# Tuning a minibinder against a bacterial cytoskeletal protein

The binder covers a patch of helices, loops and strand on a bacterial polymer-forming cytoskeletal family protein, where charged side chains lie among small nonpolar spots.

Target sequence: MRKIAFLASLLALSAAAAADEIELGAVTVRDGHGSSTGKIESDGTVRSSGGSSIGKIEEDGTVRNGSGSSIGKVQSDGTIRNGSGSSIGKVESDGTLRDSHGSSIGRIESDGTVRNSHGSSSGRFEGYREALRHECAAYLFFFNPLHEED

Starting binder, with 82 residues and three helices: MMEILNRFFRNLVAIYAENWEEKSPEEVREMAEELAEKFFKKIKEELGDKLTDELAEDYATILMEDIDFVEDKYKKKKEAKQ

Co-folded model of the target and the binder:
């Protein structure tokens, strides 16, 4: 714990938006052109750009569609499984997205930038925190694969 | 694990909301860091032998980044009111 607190104090400075205008814990999803394409609410509800609920990412890792049916799961180690329990990919601790064969297929950067397999920016998670890496990866695999866009 | 990290964040926001006007920024930060120590123990208990040194450093960084995130929002809120 002392080592952790020491390291954190060396990294203490960051600029943040005014608290009145920011919904804490929510993420706005933008495409590569900067247009809002969706939202992940603080409770895990996934919304379209029109505001309709299209699914949910539960805190136990279960991913549900808009009808409430389980369509997959994100495990604690970042492994992503479909509704049949088969691995379909993984998110690494450094944000690298991998397919079921282990090939890199994109990345979520620390600032929330989404990159495709060619290294180009293809989207962004506004309000991104590394604590939300698994939720944001689930969003890409199940709801809107921005990392696959050129 | 998402549950542990989300509970930390909610408790962290509560600490700042309840104490920012009544205590110094340093006092509130100490409370937040104490909370982070408690939740890091929960992460260690959840993962057990699966918690490598590298993964432990990643989670510690995540908790401290959340503190910075919330603290910066409260600092900006105070500046806007002045």
């Amino acid at each position: 714990m002392r080592k952790i607190a020491f390291l954190a104090s060396l990294l203490a400075l960051s600029a943040a938006a005014a608290a009145d205008e920011i919904e804490l814990g929510a993420v706005t999803v933008r495409d590569g052109h900067g247009s809002s394409t969706g939202k992940i609410e603080s409770d895990g509800t996934v919304r379209s750009s029109g505001g309709s609920s299209i699914g949910k990412i539960e805190e136990d890792g279960t991913v549900r569609n808009g009808s409430g049916s389980s369509i997959g799961k994100v495990q604690s180690d970042g492994t992503i499984r479909n509704g049949s329990g088969s691995s379909i990919g993984k998110v690494e601790s450094d944000g690298t997205l991998r397919d079921s064969h282990g090939s890199s297929i994109g990345r979520i950067e620390s600032d929330g930038t989404v990159r495709n397999s060619h290294g180009s920016s293809s989207g962004r998670f506004e309000g991104y925190r590394e604590a939300l890496r698994h939720e944001c990866a689930a969003y890409l695999f199940f709801f809107n694969p921005l990392h696959e866009e050129d | 694990m998402m549950e542990i990290l989300n509970r930390f964040f909610r408790n962290l926001v509560a600490i700042y909301a309840e104490n920012w006007e009544e205590k110094s920024p340093e006092e509130v930060r100490e409370m937040a860091e104490e909370l982070a120590e408690k939740f890091f123990k929960k992460i260690k208990e959840e993962l057990g032998d699966k918690l490598t040194d590298e993964l432990a450093e990643d989670y510690a960084t995540i908790l401290m980044e959340d503190i910075d995130f919330v603290e910066d929002k409260y600092k900006k809120k105070k500046e806007a009111k002045q």

Binder helix 1 meets target L24, E59, H134 and E135, while helix 3 covers target I22, L24 and the loop from R129 to A131. All structures and effects on binding here are a prediction model's plausible guesses, not measurements.

Each mutant is built on and compared with the working design, the best binder so far. Residues belong to the binder unless marked as the target's.

## 1. L5Q+F40V+E57W

L5, in helix 1, rests against target A131; F40 and E57 make no lasting target contact. The mutant is predicted to bind far worse and cannot be placed reliably. Polar glutamine may spoil the nonpolar contact, or shrinking F40 may loosen the fold.

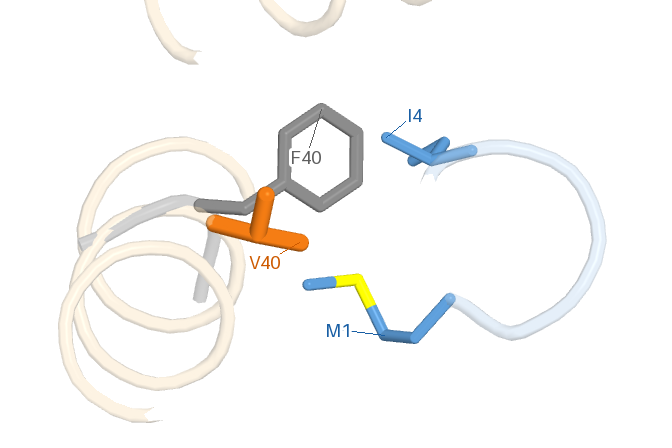
F40V near target M1 and I4, overlaid on the earlier pose, with the old side chain gray, the new orange and target residues blue. Only one of the repeated predictions is pictured each time, with dashes for its possible hydrogen bonds; only those that persist from model to model count as bonds in the text.

## 2. M2I+R10K+D58E

In helix 1, M2 lies against target E59, G61, H134 and E135, and R10 forms a salt bridge with target E59. D58, in helix 3, grazes target S93. This combination is predicted to bind better and becomes the working design.

I2 keeps most of methionine's contacts, K10 keeps the bridge, and E58 hydrogen-bonds to target S93. The pose shifts, adding a hydrogen bond from E46 to target S76. Glutamate's longer reach may help, though no substitution can be credited alone.

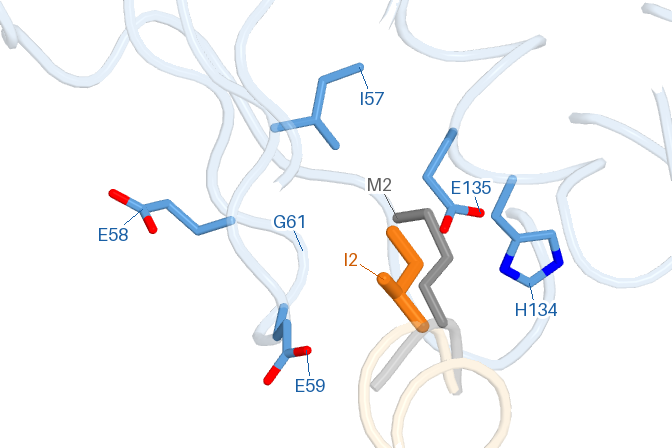
M2I among target E59, G61, H134 and E135.

## 3. I62A

I62, in helix 3, sits against target E130 and A131. With alanine, the binder is predicted to bind much more weakly. No dependable pose emerges, suggesting that isoleucine's nonpolar bulk seats the helix on this loop.

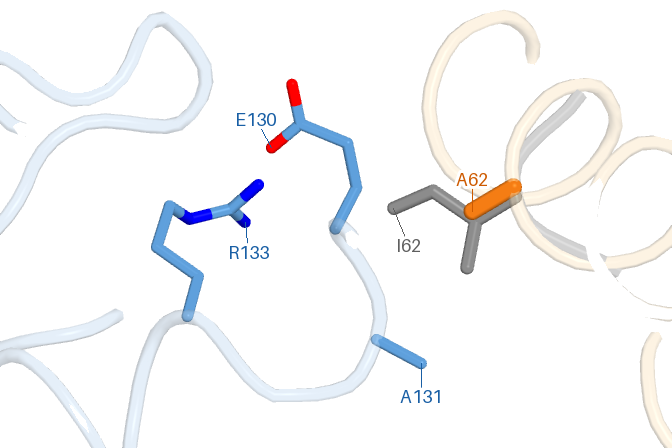
I62A beside target E130, A131 and R133.

## 4. N6D+E46S+Y74F

N6 hydrogen-bonds to target E135, E46 does so to target S76, and Y74 touches target I22. The result is predicted to bind far worse, and its placement is uncertain. Aspartate may repel target E135, while serine may fall short of target S76.

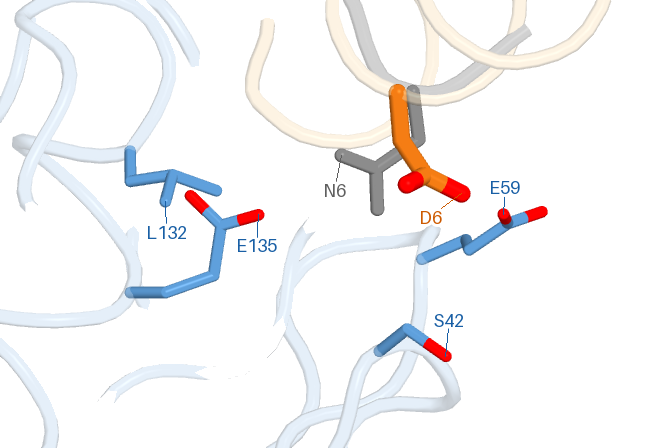
N6D near target E59 and E135.

## 5. Y74I

Y74, late in helix 3, leans on target I22. This mutant is predicted to bind about as well and is not kept. Isoleucine preserves the contact, which apparently needs no aromatic ring.

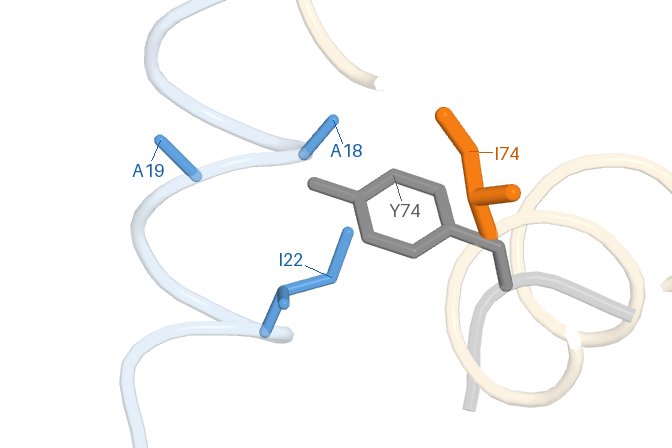
Y74I beside target A18, A19 and I22.

## 6. M1Q+A17M+K38E

M1 touches target S76 and H134, and its backbone hydrogen-bonds to that serine. A17 and K38 lack steady target partners. Together the substitutions give a design predicted to bind much worse, with no trustworthy pose. Glutamine has the same backbone, so losing methionine's nonpolar side chain is one possible cause.

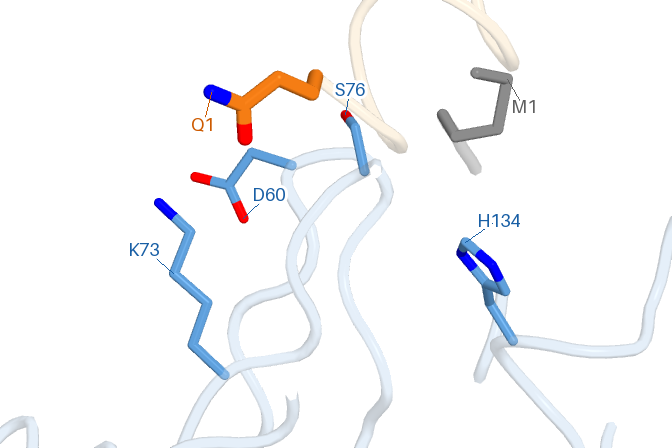
M1Q near target S76 and H134.

## 7. K50R+D66S

Both old residues form salt bridges: loop residue K50 with target D77, and helix 3 residue D66 with target R129. The double mutant is predicted to bind far more weakly. Its position is unresolved, but arginine retains a charge and serine does not, making D66S the likelier cause.

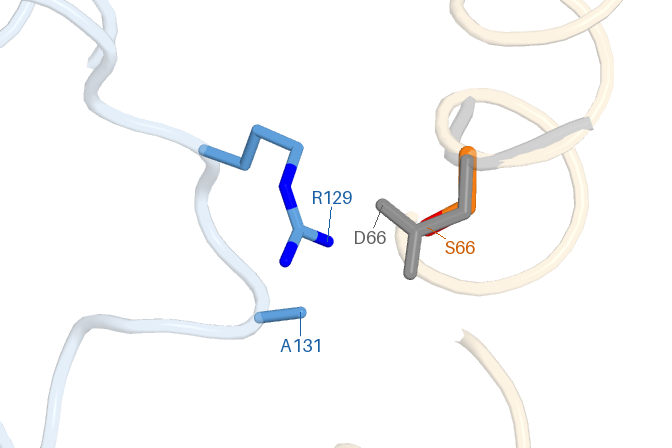
D66S beside target R129 and A131.

## 8. I15M+E58K

I15 has no regular target contact, whereas E58 hydrogen-bonds to target S93. This pair is predicted to bind much worse and yields no convincing complex. Lysine cannot accept a hydrogen bond as glutamate does, which may matter, although I15M could also contribute.

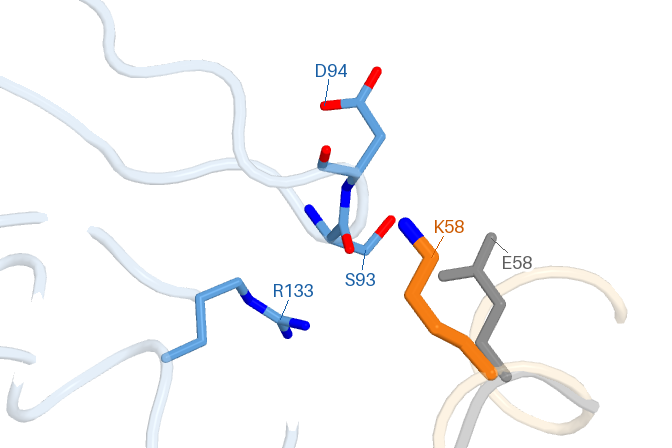
E58K near target S93, D94 and R133.

## 9. K38A

K38, in helix 2, has no stable target partner. The alanine version is predicted to bind about equally well and is set aside. It gains no contact, so this lysine seems dispensable.

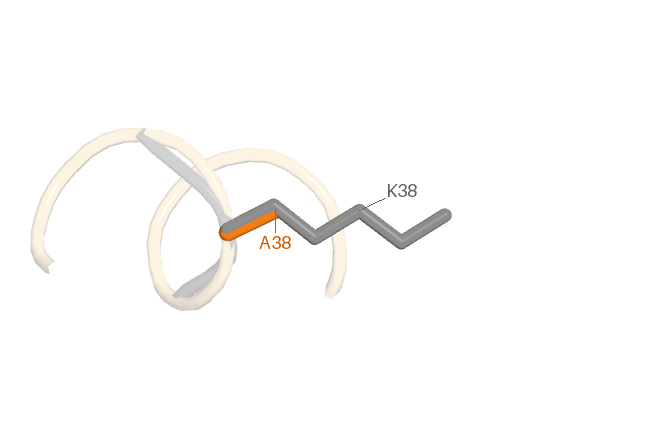
K38A, with no target residue close enough to draw.

## 10. A17F+E18S

Neither helix 1 residue consistently touches the target. The mutant is predicted to bind about as tightly, leaving the working design unchanged. F17 reaches target S14 and A17, but the pose shifts and Y74 leaves target I22. The gain and loss may cancel.

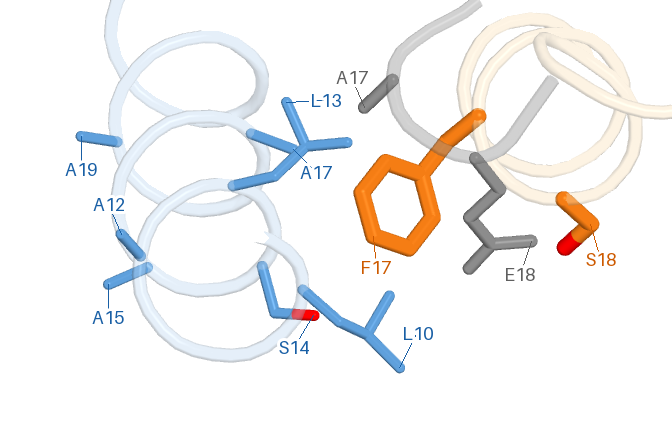
A17F+E18S near target L13, S14 and A17.

## 11. N11G+E34K+V70L

These residues, one per helix, make no persistent target contact. Changing them gives a binder predicted to bind far worse, without a reliable pose. Contacts do not explain this; flexible glycine may destabilize helix 1.

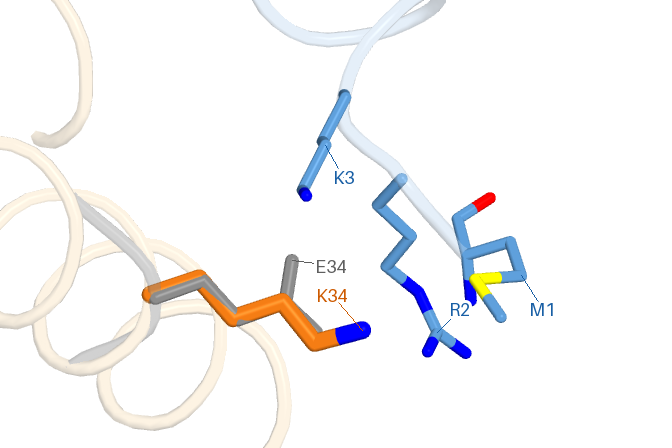
E34K near target M1, R2 and K3.

## 12. I2F+E58F

I2 nestles against target E59, H134 and E135, and E58 hydrogen-bonds to target S93. With both phenylalanines, the design is predicted to bind much more weakly, and its placement is doubtful. A rigid ring may crowd position 2 and cannot replace the hydrogen bond at 58.

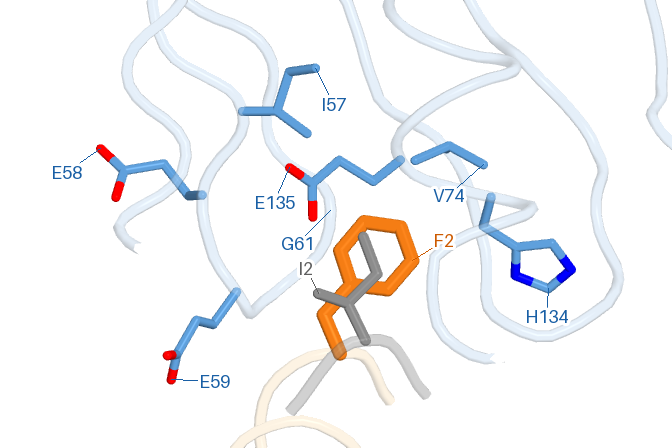
I2F among target E59, V74, H134 and E135.

## 13. E58R+Y59K

E58 bonds to target S93, while neighboring Y59 brushes target S76, R133 and H134. This mutant is predicted to bind far worse.

It adopts a different pose, with R58 against target S76 and H134 and K59 hydrogen-bonded to the backbone of target E59. R58 also lies close to target R133, so repulsion and the lost serine bond may outweigh the new contacts.

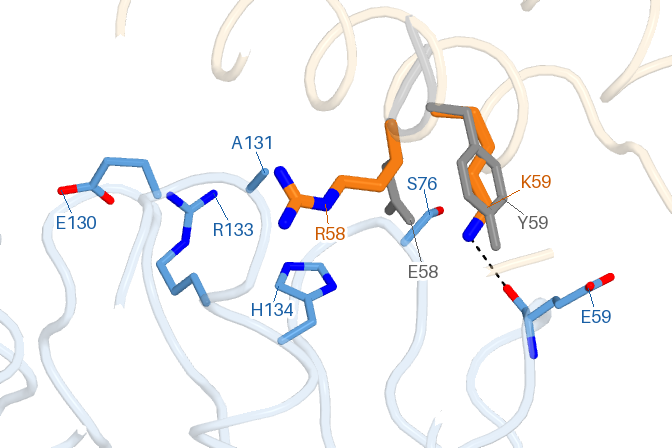
E58R+Y59K near target E59, S76, R133 and H134.

## 14. E3K+D66E

E3 shares a backbone hydrogen bond with target E59, but their negative side chains lie close together. D66 pairs with target R129. The new design is predicted to bind more tightly and is carried forward.

K3 keeps the backbone bond without the like charge, and E66 keeps the salt bridge while resting against target R129 and A131. As the pose shifts, R7 bridges to target E59, though N6 loses its bond to target E135, V13 leaves target L24, and K73 leaves target I22. Reduced repulsion, closer packing or both could explain the gain.

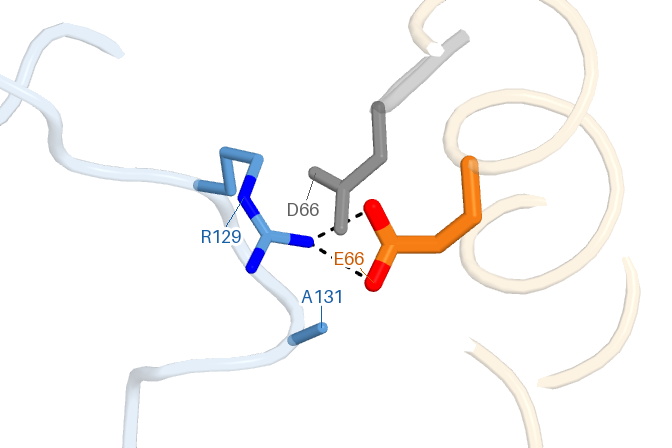
D66E beside target R129 and A131.

## 15. M1H+K3Y+K73E

M1 contacts target S76 and H134, K3 meets target E59, and K73 lies on target L24. Their replacement yields a mutant predicted to bind much worse, with no settled pose. Losing methionine's packing may hurt, as may removing positive charges near an acidic surface.

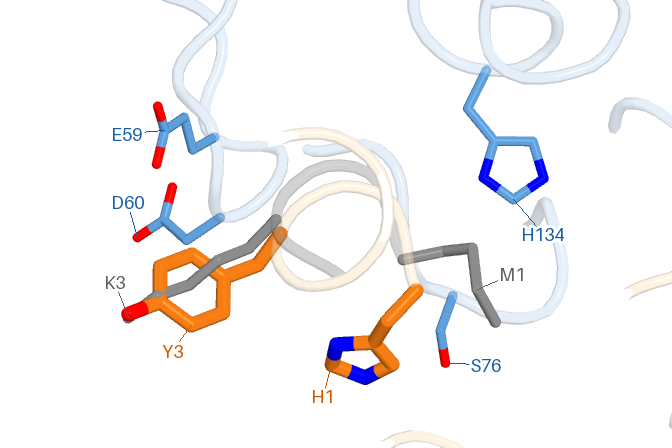
M1H+K3Y near target E59, D60, S76 and H134.

## 16. N6R

N6 now only skims target E59 and E135. With arginine, the binder is predicted to bind better, and it becomes the working design.

R6 forms a salt bridge with target E135 and hydrogen-bonds to the backbone of target D43 and I57. Its length and positively charged tip probably let it engage oxygens beyond asparagine's reach.

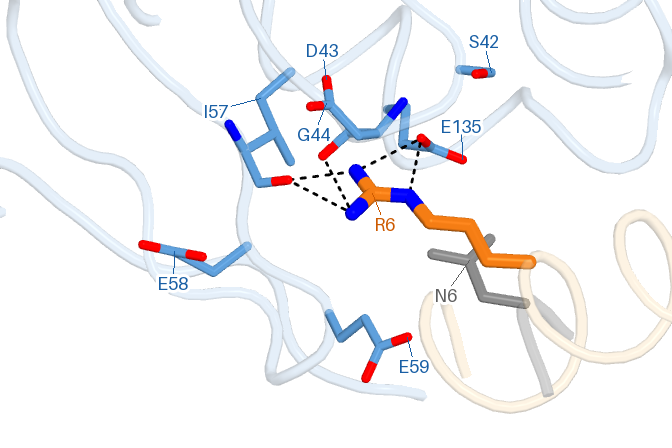
N6R among target D43, I57, E59 and E135.

## 17. E21D+L55K+K78M

L55, in helix 3, lightly touches target S93; E21 and K78 have no steady target partners. This mutant is predicted to bind far more weakly.

The substituted positions gain no contacts, but the pose shifts. F69 meets target L24, while F9 and K10 leave target E21 and V13 leaves target D20. Loosening helix 1 may explain the loss, though why it moves is unclear.

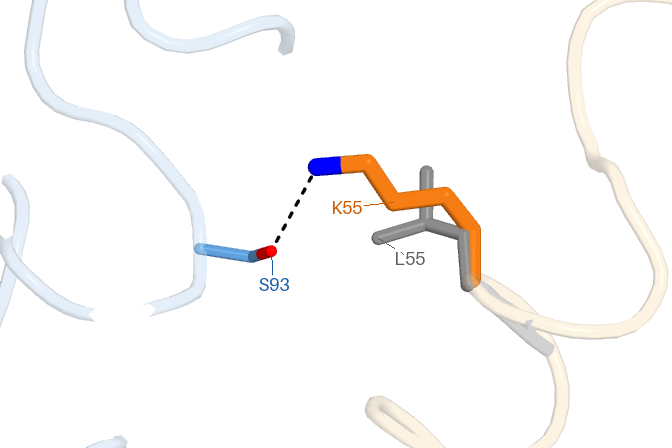
L55K beside target S93.

## What this target wants

The best design is mutant 16, which carries M2I+E3K+N6R+R10K+D58E+D66E and is predicted to bind far better than the start.

Final sequence: MIKILRRFFKNLVAIYAENWEEKSPEEVREMAEELAEKFFKKIKEELGDKLTDELAEEYATILMEEIDFVEDKYKKKKEAKQ

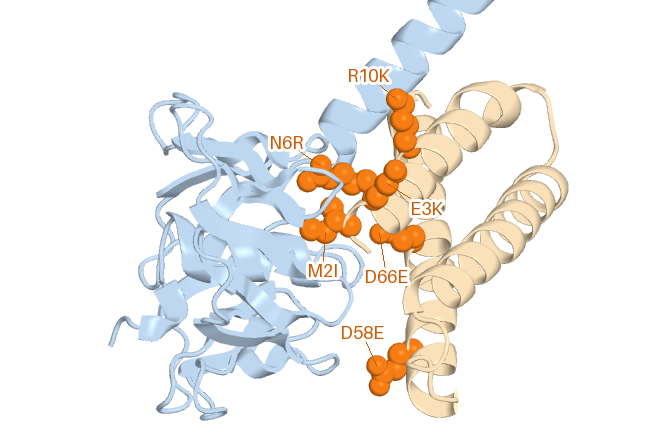
The final complex, with the target pale blue, the binder pale orange and side chains changed from the start as orange spheres.

The predictions favor positive side chains early in helix 1, facing target E59 and E135: K3, R7 and especially R6, the only gain isolated by a single substitution. On helix 3 they favor glutamates at 58 and 66, reaching target S93 and R129.

They also favor nonpolar bulk at I62, against target E130 and A131. M1, I2, L5 and F9 supply further modelled packing, and E46 bonds to target S76, though none is tested alone. Positions 38 and 74 tolerate alanine and isoleucine, respectively.

The predictions argue against trimming I62 to alanine. Less certainly, because these changes come in combinations, they disfavor an acid at 6, a positive or aromatic residue at 58, loss of the charge at 66, a ring at 2, and polar replacements for M1 or L5.